Interviewer: The starting design is a nanobody against a bacterial toxin.

The target sequence is: MEFEFDEKKSDGNKQKHGLNFYEAQILFFDNNALQLKTLTVDEERRYLLIAMLENKHWSLIFTIRELESGEGFTNKIRIISARRSRQKERDLYEKNKTDSTRIG

The nanobody sequence is: EVQLVESGGGLVQAGGSLRLSCAASGFTVSSYDMGWYRQAPGKQRVVVASIGTNGTALYANSVKGRFTISRDNAKNTVYLQMNSLKPEDTAVYYCARFDIFLPGGAYSWGQGTQVTVSS

Backbone model:
């Protein structure tokens, strides 16, 4: 999994929300993370990741980019923003985690 | 078939070190994002470290500077070097293969190895 983002937006996100986009990458490896489709923006589908890091819930907006010049196997994740989760998002994360652990 | 076998856990005093190994079979470790996870009693399983196909390592803040993830492609093995261990690091440690096409992704897991850090 490879990541890309705007460096200035990453710095701004650290100032506003306390997490830059280098730090945010580990959220994608939360095995309980919840991924949801959101609205399409500028013909590009956006996704919401709800994940936990160090006992805090984060909500991260990203897109998936495919590399056209090489191989259909090489996808990049473009990080757009990351903020602390709202109560409804935290509730969804915890409900999804509970439902998944009930299986098996 | 994919198999992941963790080893190297044990009992260690606080401040000590351990090196965990994850021997993989059925796939090439350098072709996948790989990770170490841990689960303390009564807690959810959480990511500790990951290593990408390009060799880039990511760490949870609580272990950054103390733990190092690495791999040996010739042995098809992933490692977690754990230094300056604390009682809070006590957990079952799991090796995982992450599917690079599924953000928030599908995982293959090992059986885990217990690490206990006494004060």
């Amino acid at each position: 999994m490879e990541f890309e983002f705007d460096e200035k937006k990453s710095d701004g996100n650290k100032q506003k929300h306390g997490l830059n986009f280098y730090e945010a990458q580990i959220l994608f490896f939360d095995n309980n993370a919840l991924q949801l489709k959101t609205l399409t923006v500028d013909e590009e589908r956006r996704y919401l990741l709800i994940a936990m890091l160090e006992n805090k819930h984060w909500s991260l907006i990203f897109t998936i980019r495919e590399l056209e010049s090489g191989e259909g196997f090489t996808n990049k994740i473009r990080i757009i923003s990351a903020r602390r989760s709202r109560q409804k998002e935290r509730d969804l994360y915890e409900k999804n985690k509970t439902d998944s652990t009930r299986i098996g | 078939e994919v198999q992941l076998v963790e080893s190297g856990g044990g009992l260690v005093q606080a401040g000590g070190s351990l090196r965990l190994s994850c021997a993989a079979s059925g796939f090439t470790v350098s072709s996948y994002d790989m990770g170490w996870y841990r689960q303390a009693p009564g807690k959810q399983r959480v990511v500790v470290a990951s290593i990408g196909t390009n060799g880039t390592a990511l760490y949870a803040n609580s272990v950054k500077g103390r733990f190092t993830i690495s791999r040996d492609n010739a042995k098809n093995t992933v490692y977690l070097q754990m230094n300056s261990l604390k009682p809070e690091d006590t957990a079952v440690y799991y090796c995982a293969r992450f599917d690079i096409f599924l953000p928030g992704g599908a995982y293959s897991w090992g059986q885990g190895t217990q690490v206990t850090v006494s004060s």

How does it sit?

Designer: Every structure and effect here comes from a computed prediction, not a measurement. Numbering runs sequentially along each chain, without an antibody scheme.

Binder residues D33, V47, S50 and L58 gather around target F29, whose backbone hydrogen-bonds to binder Y37 and Y107. The binder's CDR3 loop reaches target M1, F28, Q35 and N75, while its framework hydrogen-bonds to target E54, Y93 and K97. This design is our reference until a candidate beats it.

Interviewer: Binder L58, in CDR2, rests against target Q25, I26 and F29. Before I order L58W, does it hurt binding?

Designer: Yes, predicted binding suffers. No reliable pose emerges, so I can only infer that tryptophan is too bulky for the space leucine fills.

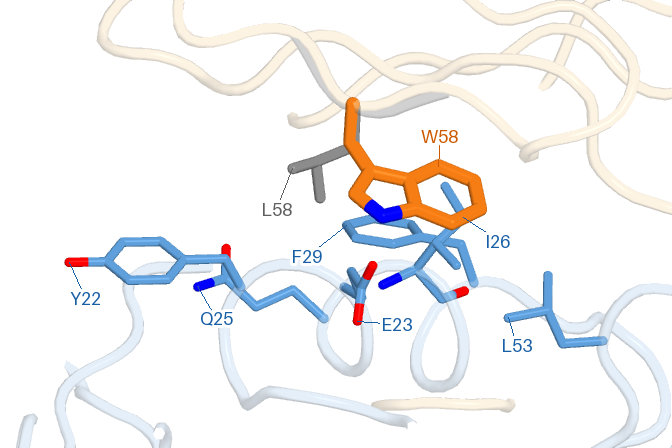
L58W overlaid on the reference pose near target Q25, I26 and F29, with the old side chain gray, the new orange and target residues blue. The close-ups each come from a single predicted structure, whose polar contacts are dashed; some don't hold up in repeat predictions, and the text doesn't count them.

Interviewer: Binder D33, in CDR1, hydrogen-bonds to the target's M1 backbone and touches its F29. How would binding shift with D33F?

Designer: It is predicted to stay about level, so the reference stands. In a shifted pose, the ring meets target M1, E2, F3 and F29, perhaps offsetting the lost hydrogen bond.

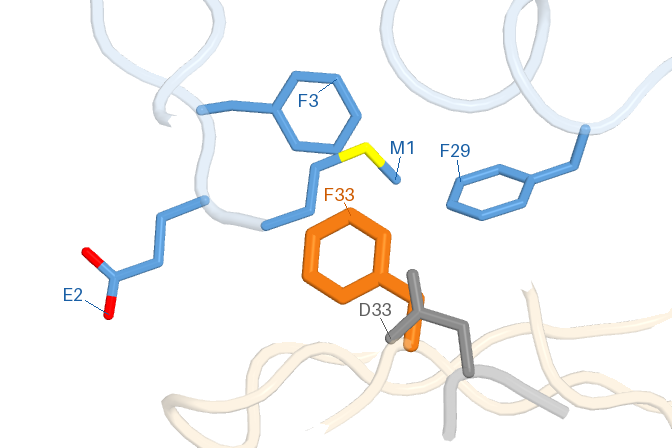
D33F beside target M1, E2, F3 and F29.

Interviewer: Binder Y107, in CDR3, bonds to the target's F29 backbone and touches its N31. Estimate the effect of changing it along with D33, as D33N+Y107S.

Designer: The pair likely impairs binding in the model. Without a dependable pose, I can't explain why or blame either replacement alone.

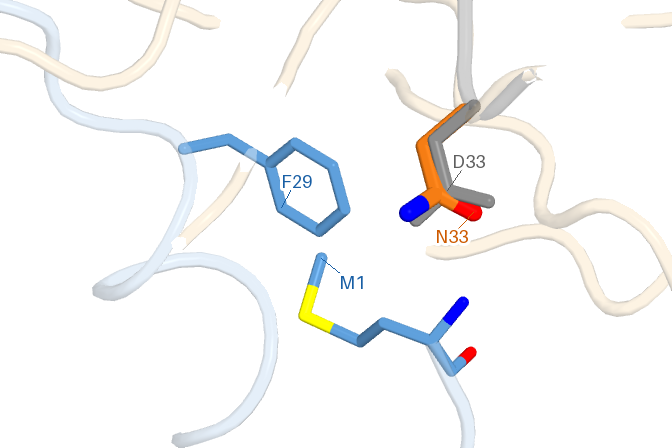
D33N beside target M1 and F29.

Interviewer: Binder Y59, in CDR2, only grazes target I26. Does D33Q+Y59N hurt?

Designer: No, it's predicted to be essentially neutral, and isn't kept. Glutamine touches target F29 without the M1 bond, and asparagine still grazes target I26. That bond seems dispensable in this reference.

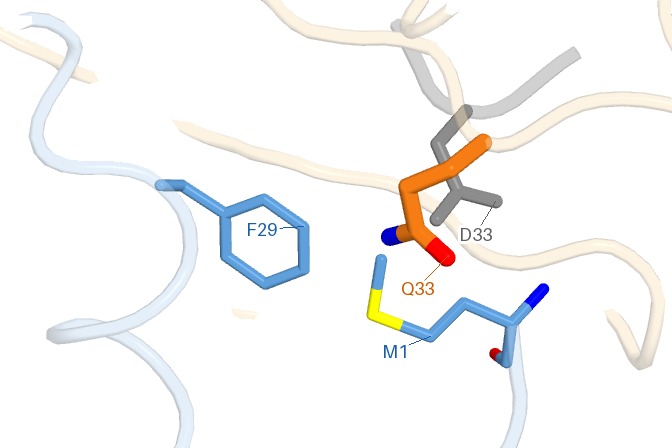
D33Q beside target M1 and F29.

Interviewer: How would binding shift with Y107H alone, replacing the tyrosine at target F29 and N31?

Designer: I'd expect no real shift, so tyrosine stays. Histidine keeps the contact with target N31 but loses the backbone bond, suggesting that bond adds little.

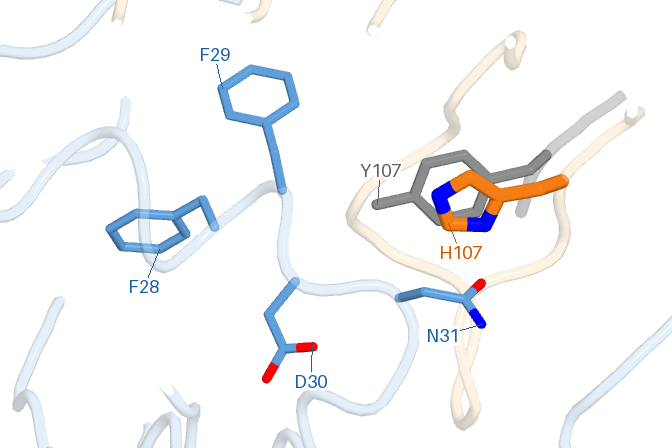
Y107H beside target F28, F29, D30 and N31.

Interviewer: In CDR3, F101 lies against target N75, while A106 has no steady partner. What's your estimate for F101L+A106V?

Designer: Predicted binding improves greatly, making this the reference. Leucine only brushes target I64, E66 and N75, and valine brushes target N31. But the pose shifts: binder T28 and S31 reach target E71, while backbone bonds to target E54 disappear. The gain may come from that repositioning, though neither replacement can take sole credit.

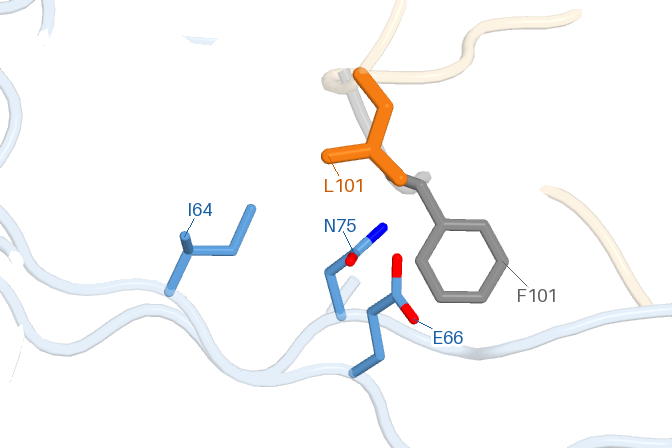
F101L near target I64, E66 and N75, with the old binder overlaid on the new pose.

Interviewer: L101F+V106G changes both of those lightly touching residues. Before I order it, does it hurt?

Designer: Yes, modelled binding suffers. Phenylalanine settles against target I64, N75 and I77, glycine has no steady contact, and some contacts with target E71 go. More local packing evidently needn't mean a better overall fit.

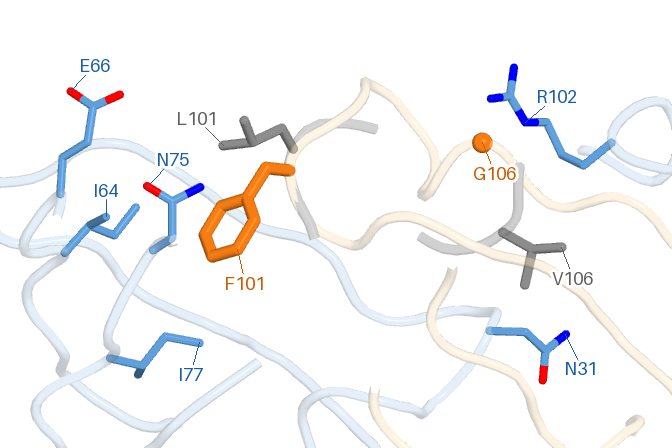
L101F+V106G near target N31, I64, N75 and I77.

Interviewer: Binder D33 now touches target M1 and F29, and still bonds to the M1 backbone. How would this reference respond to D33F?

Designer: Binding is predicted to weaken sharply. The ring meets target M1, F3 and F29, but the hydrogen bond goes, the pose moves and contacts with target E71 are lost. The same replacement was neutral earlier, so its cost apparently depends on the surrounding interface.

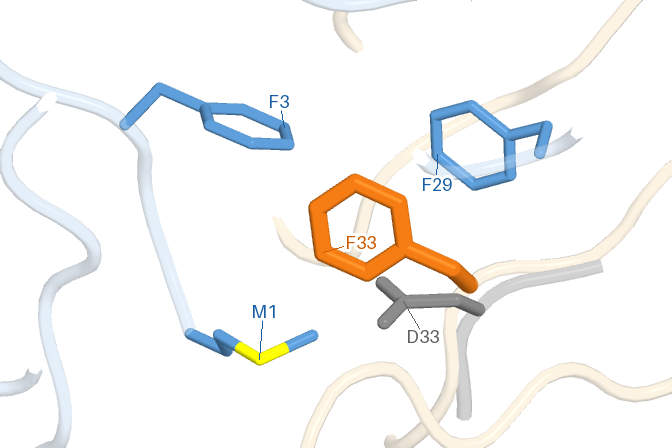
D33F beside target M1, F3 and F29.

Interviewer: Binder I100 sits against target M1, F28 and N75, and its backbone bonds to target Q35. Its neighbor L101 makes only glancing contacts. Does I100P+L101G improve, impair or maintain binding?

Designer: It's expected to impair it. The pose shifts, and neither new residue holds a steady contact. Proline lacks a backbone NH and glycine lacks a side chain, so together they may disrupt the loop's shape and packing.

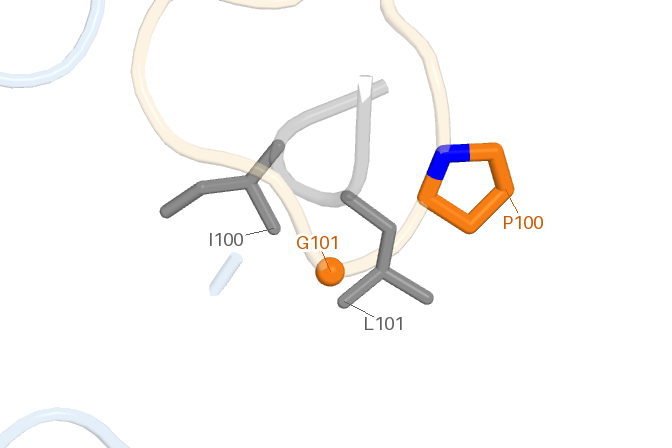
I100P+L101G, with the old binder overlaid on the new pose and no target residue close enough to draw.

Interviewer: Binder Y32, in CDR1, just skims target E71. Does Y32N do any harm?

Designer: Yes, computed binding suffers. Asparagine has no steady partner, and binder T28 and S31 lose target E71. The tyrosine may help position CDR1.

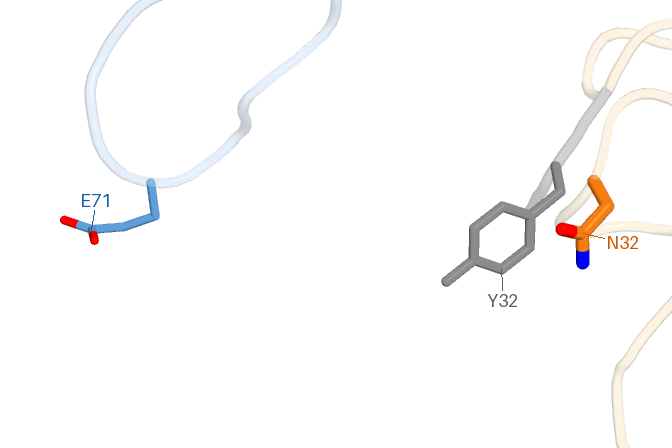
Y32N near target E71.

Interviewer: Binder F98, in CDR3, presses against target M1 and F29. How would binding shift with F98V?

Designer: It's predicted to strengthen, and this becomes the reference. Valine keeps target F29. As the pose shifts, binder I100 gains target F29 and binder L101 gains target M1. The smaller side chain probably lets CDR3 settle closer. Contacts with target E71 are lost, so they appear not to be essential.

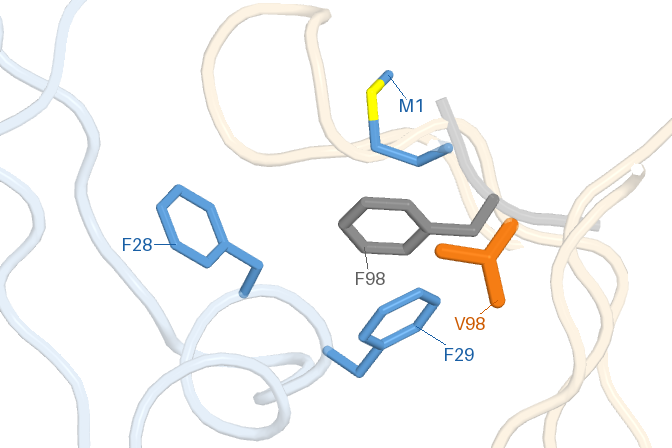
F98V beside target M1, F28 and F29.

Interviewer: Binder L101 now nestles among target M1, I64, N75 and I77. Estimate the effect of L101S.

Designer: It likely impairs binding, by the prediction. Serine merely grazes target M1 and Q35, and binder D33 and I100 lose their hydrogen bonds. A small polar group seems a poor match for this largely hydrophobic patch.

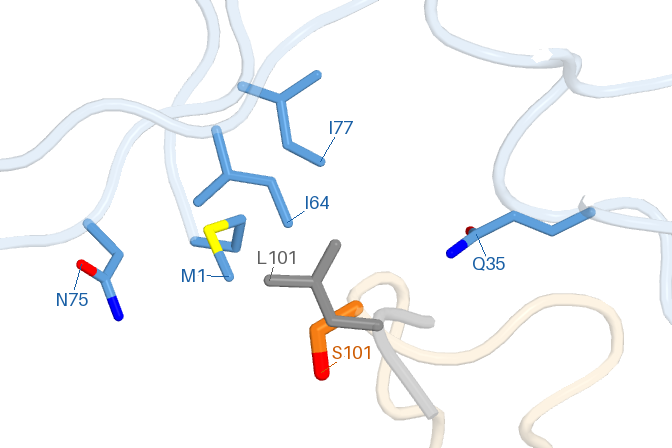
L101S near target M1, Q35, I64, N75 and I77.

Interviewer: Binder Y107 now bonds to the target's D30 backbone and touches its N31. Before Y107T goes on the order sheet, does it hurt?

Designer: No, it's actually predicted to help, and it joins the reference. Threonine has no steady target contact, but binder T53 gains a bond to the target's M1 backbone, and binder I100 reaches target F3. Removing the ring may allow a better fit elsewhere.

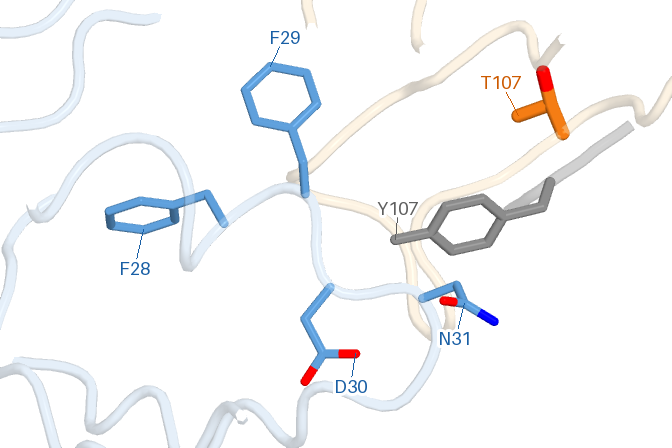
Y107T near target F28, F29, D30 and N31.

Interviewer: Binder D33 retains its bond to target M1 and its packing against M1 and F29. How would binding shift with D33V?

Designer: It would likely weaken in the model. Valine keeps only target F29, and binder Y37, N54 and L58 each lose a contact. Its side chain cannot hydrogen-bond, which probably matters in this pose.

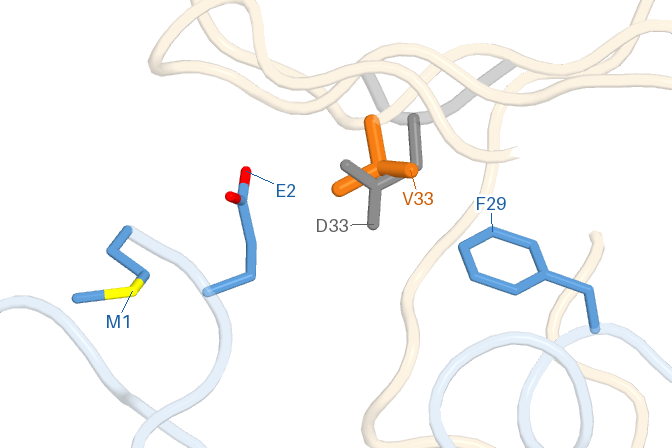
D33V beside target M1, E2 and F29.

Interviewer: Binder I100 now touches target M1, F3, F28, F29 and I77, with its backbone bonded to target Q35. What's your estimate for I100Y?

Designer: Predicted binding is severely impaired. Tyrosine keeps only target M1, and the backbone bond disappears. Its long, polar-tipped ring probably can't fit the hydrophobic hollow that isoleucine occupies.

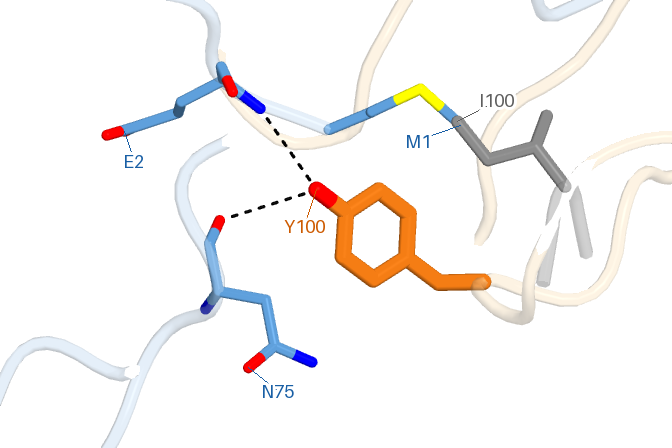
I100Y near target M1, E2 and N75, with the old binder overlaid on the new pose.

Interviewer: Binder V98 leans on target F29. Would V98L hurt?

Designer: No, the prediction is essentially neutral, so valine stays. Leucine also contacts target F29, suggesting that either aliphatic side chain suits this spot.

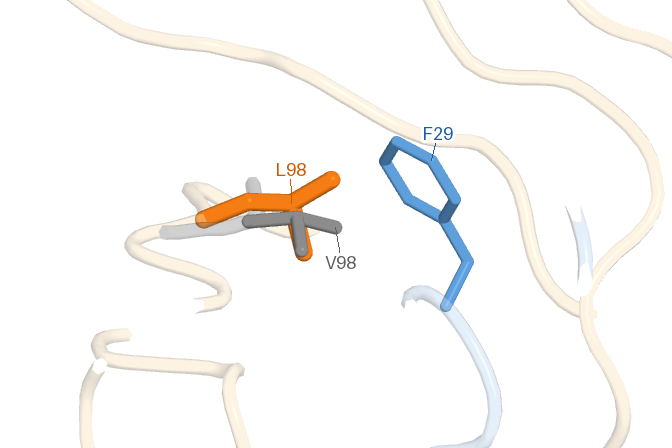
V98L beside target F29.

Interviewer: Binder G104, in CDR3, brushes target N31, while D33 holds target M1 and F29. How would binding shift with D33V+G104N?

Designer: It's expected to weaken. Valine again loses target M1, and asparagine only skims the target's N31 and S100. D33V was unfavorable alone, so it may account for the decline, and G104N doesn't rescue it.

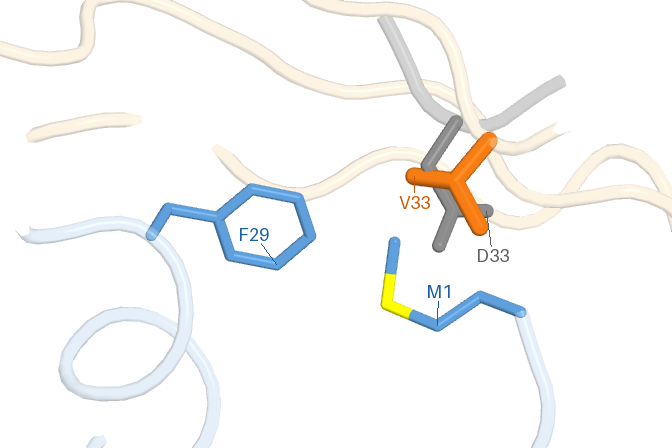
D33V beside target M1 and F29.

Interviewer: Which design comes out best overall?

Designer: The one carrying F98V+F101L+A106V+Y107T. It is predicted to bind far better than the start, with a confidently modelled interface.

Its sequence is: EVQLVESGGGLVQAGGSLRLSCAASGFTVSSYDMGWYRQAPGKQRVVVASIGTNGTALYANSVKGRFTISRDNAKNTVYLQMNSLKPEDTAVYYCARVDILLPGGVTSWGQGTQVTVSS

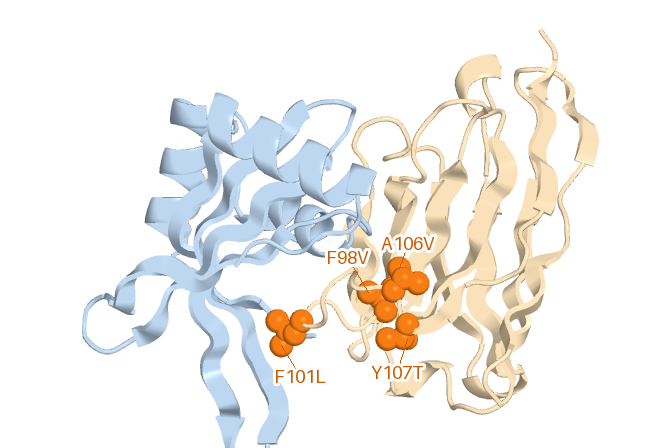
The whole final complex, with the target pale blue, the binder pale orange and side chains that differ from the start as orange spheres.

Interviewer: So what does this target want from a binder?

Designer: The predictions favor aliphatic side chains against its hydrophobic surface. Binder I100 fits among target M1, F3, F28, F29 and I77, while binder L101 covers target M1, I64, N75 and I77. Valine or leucine at binder position 98 joins Y37, V47, S50 and L58 around target F29.

Around that core, they favor aspartate at binder position 33, bonded to the target's M1 backbone. Binder Y37 and T53 also bond to the target's backbone, and binder N54, S62 and Q44 bond to target E2, E54 and K97, respectively, though those positions go untested. Threonine is preferred to tyrosine at binder position 107, while V106 has support only alongside L101.

In the binder, the predictions argue against large rings at 58, 98 and 100, serine at 101, proline and glycine together at 100 and 101, asparagine at 32, and hydrophobic replacements for D33 once CDR3 is repacked.